Changes to an antibody Fv against a Mogibacterium helix-turn-helix regulator

The target is a helix-turn-helix transcriptional regulator from Mogibacterium, or possibly one domain of it: MGNLPHINVDATGKQLKRIRKEHNFSVQDIQRQIGLISAQAIYKWERGLALPSLDNIVILAKLYKVTLDDLLVIE

The starting antibody Fv: VH: EVQLQQSGPELVKPGASVKMSCKASGYTFALYGMHWVKQKPGQGLEWIGYILPSSGSIKYNEKFKGKATLTSDKSSSTAYMELSSLASEDSAVYYCARLEQLGESSYWGQGTLVTVSA VL: NIMMTQSPSSLAVSAGEKVTMSCKSSQSLFDEEDKKNRLAWYQQKPGQSPKLLIYWASTRASGVPDRFTGSGSGTDFTLTISSVQAEDLAVYYCHQSLKGFTFGGGTKLEIK

Co-folded model of the target and the binder:
Amino acid sequence: MGNLPHINVDATGKQLKRIRKEHNFSVQDIQRQIGLISAQAIYKWERGLALPSLDNIVILAKLYKVTLDDLLVIE
Amino acid sequence: EVQLQQSGPELVKPGASVKMSCKASGYTFALYGMHWVKQKPGQGLEWIGYILPSSGSIKYNEKFKGKATLTSDKSSSTAYMELSSLASEDSAVYYCARLEQLGESSYWGQGTLVTVSA
Amino acid sequence: NIMMTQSPSSLAVSAGEKVTMSCKSSQSLFDEEDKKNRLAWYQQKPGQSPKLLIYWASTRASGVPDRFTGSGSGTDFTLTISSVQAEDLAVYYCHQSLKGFTFGGGTKLEIK
């Protein structure tokens, strides 16, 4: 059995920020779509200090019109 | 490695249209905007517009609205630009590019030469 | 609607000389979110596609020699080549990506 995959939290955060900026979304635009989330939480995700919850990752994938695999950097 | 492979040169008559392609490899096509840039012989670089393949969102330089039409196909990782109502001022090399943003490297196609001649 | 103006349009120098060229924007290129100036420099050698030299106004791209230095902030930016080499014959373009995407008109560098 080979090594189990894991999420590269830092690289995933950088990817989340880049795709947000590619869509011309502000952090406030993301807050409006997700609801009940602070700007600080979004900044933590993008800085690689935390991952979004599963529900939030699903919402982000829908918002950015990409797959979960596109958003997550898996190693 | 990231590569952008553009379609070959086009020799066309005034009033016609041309559609060129840019096939991307080595990265996740849907996640990055694809830019198009015009360069007339001996002249500078002029930004035409971009398309984000994930959303299909497009932004044009106002100068090129009505002239250029950008599309993409995520399944083939290919971006397209169509130039309509060709005239002599449209003779140029046209590049596709993934331009620098947020400190990431840039990548350029080799260019597609369009020559409009009577 | 950010306009980019480069100067001079061309210059010629001897190998080994220092070269400085200017890029000015009609609006500040400082991104308040990232605390970076969204200004890049591209090099285009004869017959080639452009190549990224500098991003964030002053950061060299991978593989770019130390003789290339970017500086400036806000609306005023400079590319400096400390000791010009024959292979530096090119047109140099600045590019802003803060609001839309705009290239400067270019500075053509010739080697005497």

Numbering runs sequentially along each chain. Binder residues are marked VH or VL, and unmarked residues belong to the target. All structures and changes in binding here come from computational prediction, with nothing measured at the bench.

The site is mostly helical, centred on target residues Gln15 to Asn24, with Tyr64 to Val66 and Asp70 alongside. VH Leu31 rests against Gln15, Ile19, Val66 and Asp70, while VH Leu102 lies on Lys17, Arg18 and Lys21. VL Asp31, VL Glu33 and VL Asp34 form salt bridges with a basic patch of Lys17, Arg20 and Lys21. Each mutant is made from and compared with the template, meaning the best design so far.

Mutant 1. Changing VH Ser54 to His and VL Asp34 to Glu gives a large predicted loss. In the template, the serine hydrogen-bonds to the Tyr64 backbone, and the aspartate pairs with Lys17 and Lys21. The mutant cannot be placed reliably, so its contacts are unknown. Both replacements are bigger and the acidic charge is kept, which suggests a problem of fit.

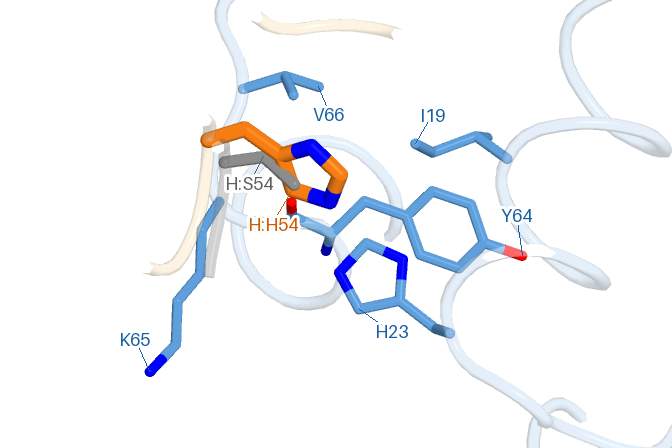
VH Ser54 to His, overlaid on the template pose near His23, Tyr64 and Val66, with the old side chain gray, the new one orange and target residues blue. Each close-up shows one of several predicted models, with close polar atoms joined by dashes; some don't hold up in repeat predictions, and the text doesn't count them.

Mutant 2. VH Tyr32 to Glu with VH Gly33 to Tyr makes a far poorer predicted binder. The original tyrosine leans on Arg18, and the glycine backbone hydrogen-bonds to Glu22. No dependable pose emerges. Glycine may allow CDR-H1 a close approach that a ring would block, though the neighbouring change could also contribute.

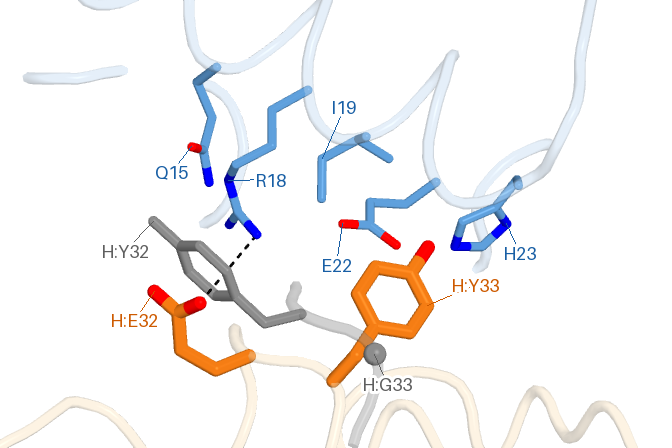
VH Tyr32 to Glu and VH Gly33 to Tyr, beside Arg18, Ile19 and Glu22.

Mutant 3. With VH Gln101 to Arg and VH Glu104 to Asn, predicted affinity increases. The glutamine only grazes Lys21 and Glu22, whereas the longer arginine packs against both and hydrogen-bonds to Asn24 and the Lys21 backbone. The new asparagine gives up the glutamate's packing and salt bridge with Arg18, and VH Leu31 slips off Ile19. The arginine's reach plausibly outweighs these losses, but neither change is tested alone. This mutant becomes the template.

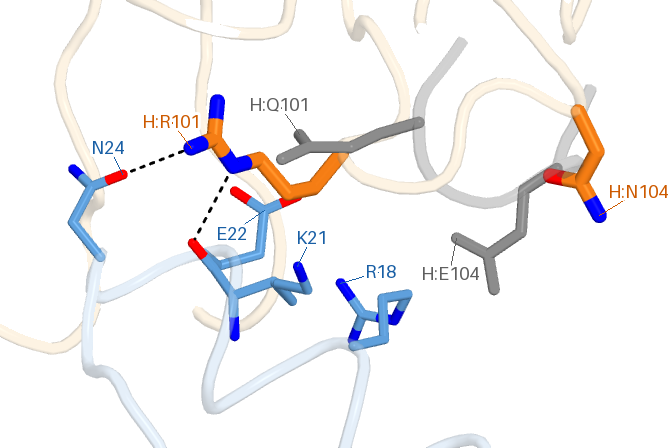
VH Gln101 to Arg and VH Glu104 to Asn, with Arg18, Lys21, Glu22 and Asn24.

Mutant 4. The pairing of VH Tyr50 to Lys and VH Leu52 to Ile is predicted to be neutral. The tyrosine's hydrogen bond to Asn24 gives way to a lysine salt bridge with Glu22 and a hydrogen bond to that residue's backbone. Isoleucine covers Glu22 and His23 as leucine does, while VH Ser54 gains a bond to the Tyr64 backbone and VH Ser55 one to His23. The added contacts bring no net benefit, perhaps because polar groups must shed water to form them. The template stays.

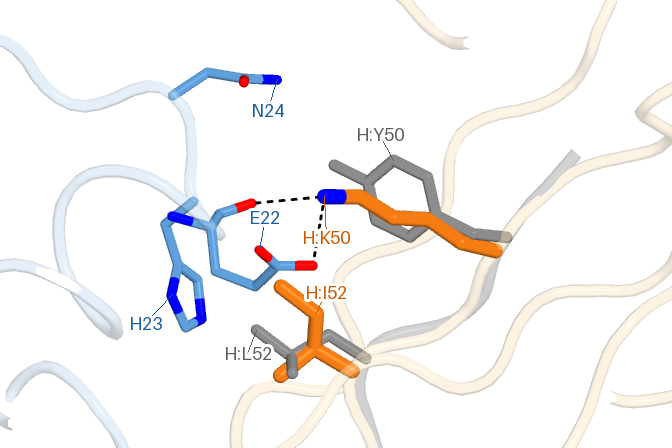
VH Tyr50 to Lys and VH Leu52 to Ile, facing Glu22, His23 and Asn24.

Mutant 5. VH Leu31 to Met and VH Arg101 to Tyr leave predicted affinity about the same. Methionine keeps the leucine's contacts and also reaches Gln15 and Ile19. The new tyrosine still lies against Lys21 and Glu22 and bonds to Glu22 through its backbone, but the arginine's hydrogen bonds disappear, as does that from VH Tyr50 to Asn24. Gains and losses may cancel, and neither change is kept.

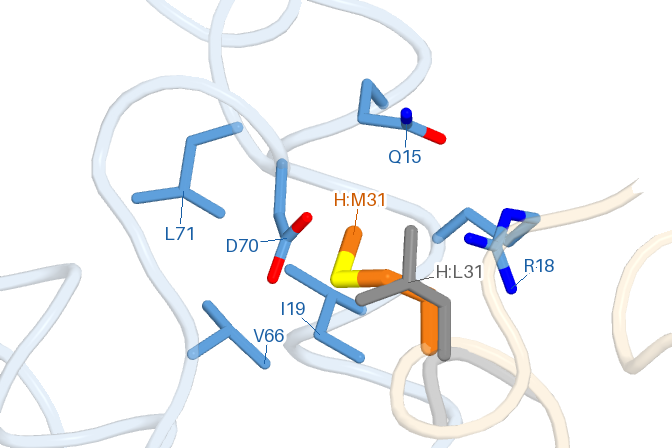
VH Leu31 to Met, among Gln15, Ile19, Val66 and Asp70.

Mutant 6. Together, VH Leu31 to Pro and VH Gly33 to Asp are predicted to destabilize the complex severely. The template uses the backbone at these positions to bond to Arg18 and Glu22, and the mutant has no trustworthy placement. Proline could distort the loop, while aspartate would bring a negative charge close to Glu22.

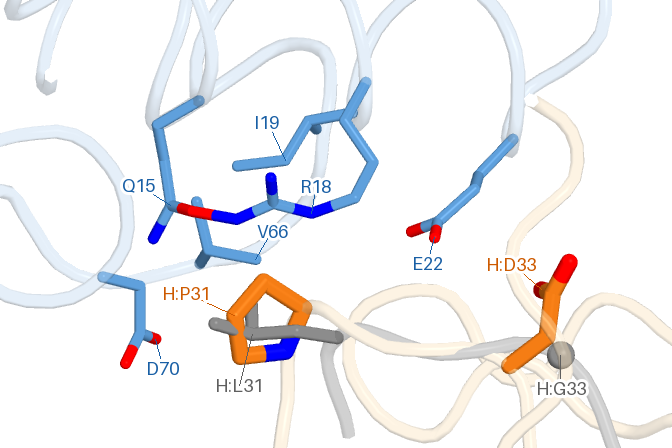
VH Leu31 to Pro and VH Gly33 to Asp, near Arg18, Glu22 and Val66.

Mutant 7. VH Tyr50 to Trp plus VL Glu33 to Ala is predicted to be strongly deleterious. Tryptophan lacks the tyrosine's bond to Asn24 and only brushes that residue and Glu22. Alanine makes no lasting contact, where the glutamate forms salt bridges with Arg20 and Lys21. Any relief from removing an acid near Glu46 seems too small to repay these losses.

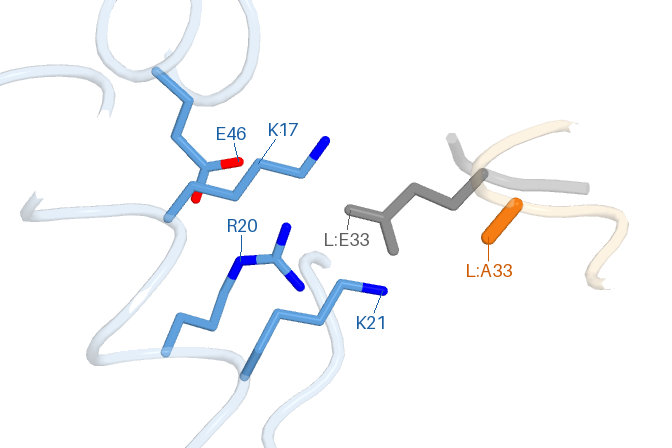
VL Glu33 to Ala, with Lys17, Arg20, Lys21 and Glu46.

Mutant 8. On changing VH Ser54 to His and VL Asp34 to Gly, predicted affinity decreases sharply. The serine sits only loosely against the target in this template, but the aspartate still pairs with Lys17 and Lys21, which glycine's lack of charge rules out. The mutant's pose is uncertain. Since mutant 1 alters the same two positions, their effects remain entangled.

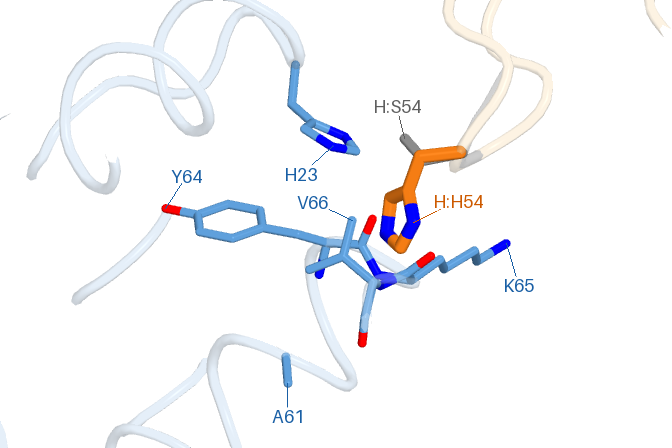
VH Ser54 to His, overlaid on the template pose near His23, Tyr64 and Lys65.

Mutant 9. VH Tyr32 to Arg with VH Arg101 to Lys is a poorer predicted binder. The new arginine touches Arg18 as the tyrosine does, but sets two positive charges side by side. The lysine retains Lys21 packing and the Asn24 bond, yet loses Glu22 and the bond to the Lys21 backbone. VH Leu31 regains Ile19 but drops its backbone bond to Arg18. Repulsion, sparser CDR-H3 contact or both could be responsible.

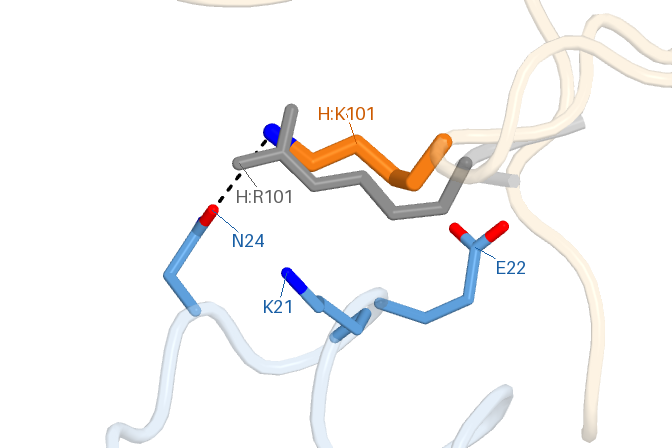
VH Arg101 to Lys, beside Lys21, Glu22 and Asn24.

Mutant 10. Combining VH Leu52 to Arg and VL Asp34 to Tyr brings a large predicted loss. The leucine normally lies over Glu22 and His23, and the aspartate serves Lys17 and Lys21. With no reliable structure, one can only infer that a long charged side chain fits the first spot badly, or that a neutral ring cannot replace the salt bridges.

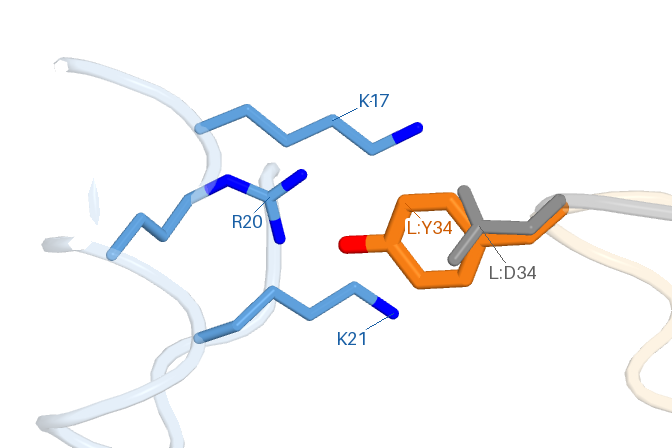
VL Asp34 to Tyr, overlaid on the template pose by Lys17, Arg20 and Lys21.

Mutant 11. VH Ser55 to Trp and VH Arg101 to Lys are predicted to destabilize the complex. Where serine hardly reaches the target, tryptophan packs against His23, Phe25 and Tyr64 and hydrogen-bonds to His23 and the Leu63 backbone. However, the lysine lacks the arginine's bonds to Asn24 and Lys21, and although its backbone bonds to Glu22, both VH Gly33 and VH Leu52 lose that residue. New contacts at the rim may come at the expense of central ones. The lysine, shared with mutant 9, is also a suspect.

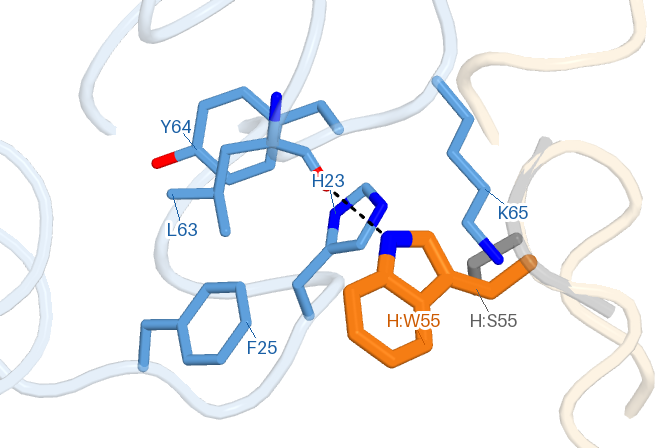
VH Ser55 to Trp, with His23, Phe25, Leu63 and Tyr64.

Mutant 12. Changing VH Tyr32 to Ser and VL Arg38 to Tyr yields a predicted gain. Serine replaces ring packing on Arg18 with a hydrogen bond. The VL arginine holds a positive charge near Lys21, whereas the tyrosine is neutral and only skims it. VH Arg101 also gains a backbone bond to Glu22, although VH Arg98 now lies near the like-charged Arg18. Less repulsion at Lys21 and the new bonds are both plausible causes. This mutant becomes the template.

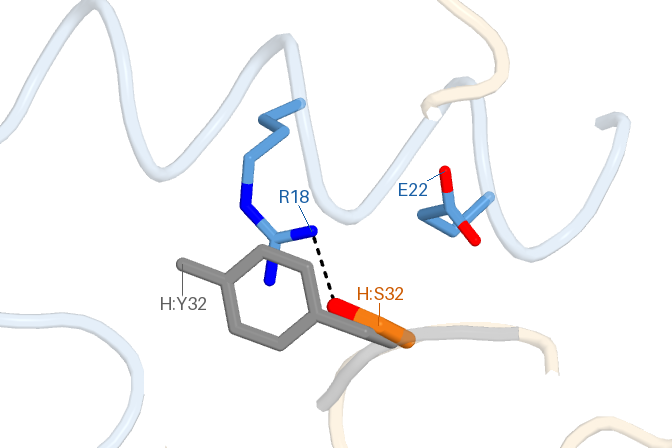
VH Tyr32 to Ser, next to Arg18 and Glu22.

Mutant 13. VH Leu31 to Phe with VH Ser32 to Met is a much poorer predicted binder. Phenylalanine keeps the leucine's packing partners and adds Gln15, and methionine lies against Arg18 and Glu22. Yet both positions lose their hydrogen bonds to Arg18, suggesting that extra nonpolar bulk cannot substitute for polar anchoring here.

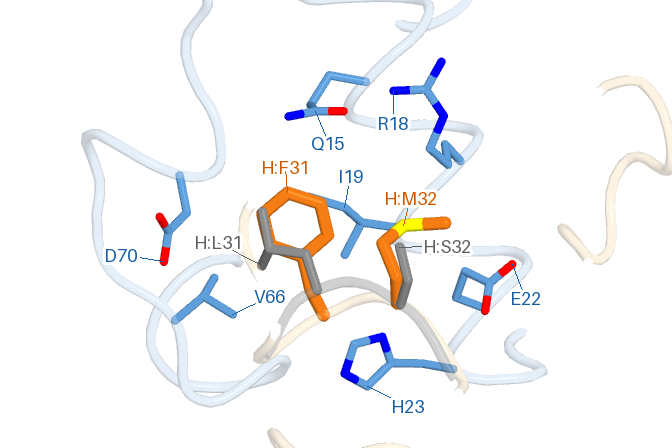
VH Leu31 to Phe and VH Ser32 to Met, among Arg18, Ile19, Glu22 and Val66.

Mutant 14. With VH Ser32 to Pro and VL Glu33 to Arg, predicted affinity decreases steeply. Proline has no hydroxyl to reproduce the serine's bond to Arg18, and arginine reverses a charge that pairs with Arg20 and Lys21. Either could explain the result, but the modelled complex is too uncertain to show new contacts.

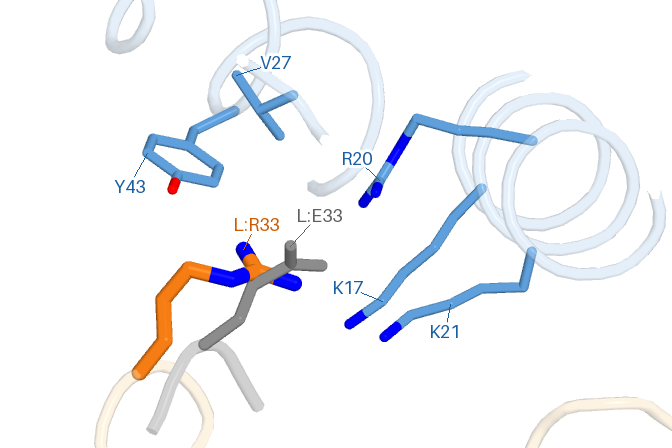
VL Glu33 to Arg, overlaid on the template pose near Lys17, Arg20 and Lys21.

Mutant 15. The changes VH Arg101 to Trp and VL Asp31 to Tyr are predicted to be highly deleterious. The arginine engages Lys21, Glu22 and Asn24, while the aspartate now makes only glancing contact with Lys21. The mutant finds no convincing pose. A rigid indole may not fit where arginine does, and removing the aspartate may reduce attraction to the basic patch.

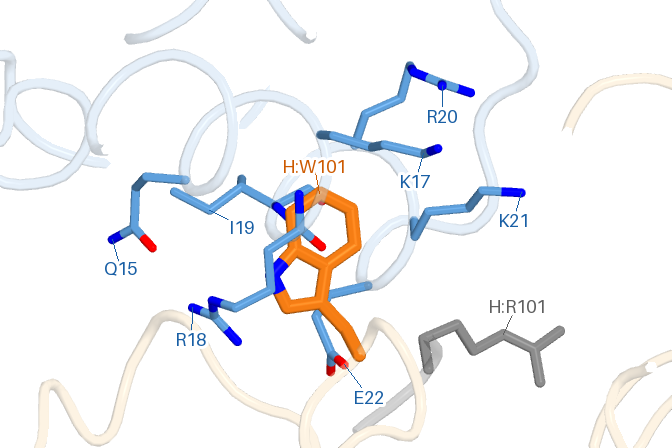
VH Arg101 to Trp, overlaid on the template pose along Arg18, Lys21 and Glu22.

Mutant 16. VH Leu52 to Ala and VH Arg101 to Thr produce a large predicted loss. Both original side chains press on Glu22, with the leucine also covering His23 and the arginine reaching Lys21 and Asn24. The shorter replacements probably cannot span this surface, though no reliable pose is available to confirm it.

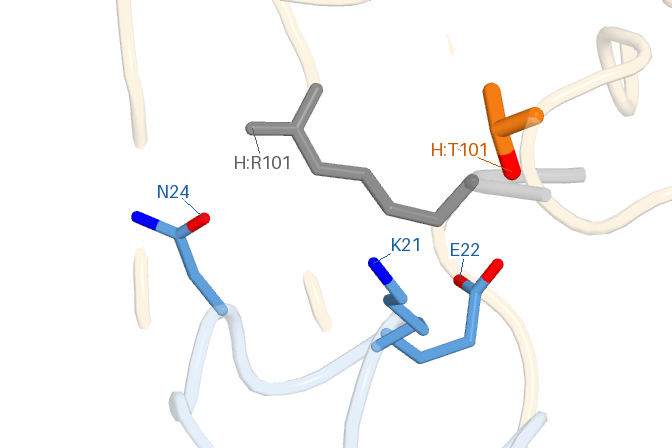
VH Arg101 to Thr, overlaid on the template pose beside Lys21, Glu22 and Asn24.

Mutant 17. Changing VH Leu31 to Tyr and VH Leu52 to Tyr is predicted to destabilize the complex greatly. The first leucine fits against Ile19, Val66 and Asp70, and the second against Glu22 and His23. The new contacts cannot be assigned. As with mutant 13, an aromatic ring at VH position 31 may be too large, but either tyrosine could be the cause.

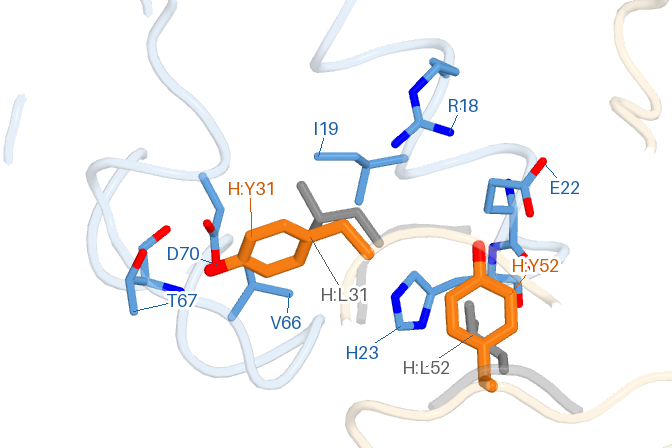
VH Leu31 to Tyr and VH Leu52 to Tyr, overlaid on the template pose near Ile19, Glu22, His23 and Val66.

The best design overall is mutant 12, carrying VH Tyr32 to Ser, VH Gln101 to Arg, VH Glu104 to Asn and VL Arg38 to Tyr. It is a far better predicted binder than the starting Fv, and its interface is modelled with moderate confidence.

Its sequence: VH: EVQLQQSGPELVKPGASVKMSCKASGYTFALSGMHWVKQKPGQGLEWIGYILPSSGSIKYNEKFKGKATLTSDKSSSTAYMELSSLASEDSAVYYCARLERLGNSSYWGQGTLVTVSA VL: NIMMTQSPSSLAVSAGEKVTMSCKSSQSLFDEEDKKNYLAWYQQKPGQSPKLLIYWASTRASGVPDRFTGSGSGTDFTLTISSVQAEDLAVYYCHQSLKGFTFGGGTKLEIK

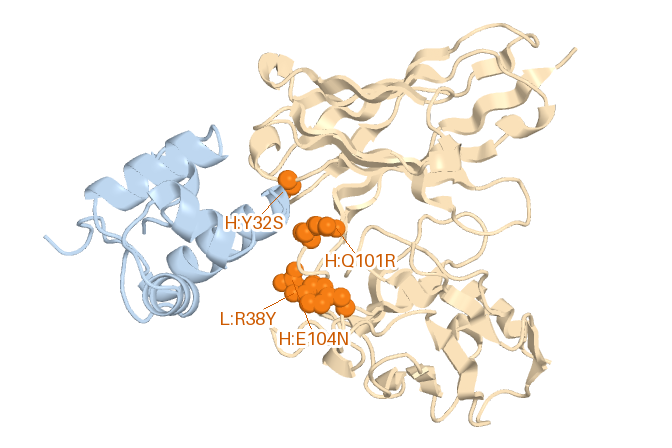
The whole final complex, with the target pale blue, the binder pale orange and side chains that differ from the start as orange spheres.

What this target wants must be inferred from paired changes. Along its central helix, the predictions favor a compact CDR-H1 that makes hydrogen bonds: VH Leu31 against Ile19, Val66 and Asp70 with its backbone bonded to Arg18, a small polar VH Ser32 at Arg18, and VH Gly33 at Glu22. They favor an aliphatic side chain at VH position 52 over Glu22 and His23, and a long arginine at VH position 101 across Lys21, Glu22 and Asn24. VH Met31, VH Ile52 and VH Tyr101 appear tolerable in the pairs tried. VH Glu100 and VH Leu102 also contact Arg18, but are never varied.

At the basic patch, the predictions favor keeping the acids VL Glu33 and VL Asp34, with a neutral residue at VL position 38. They disfavor designs that remove those acids, add positive charge beside Arg18 or Lys21, put proline in CDR-H1, or introduce rings at VH positions 31, 33 and 54. Extra packing brings no predicted benefit when the hydrogen bonds to Arg18, Glu22 or Asn24 are lost along the way.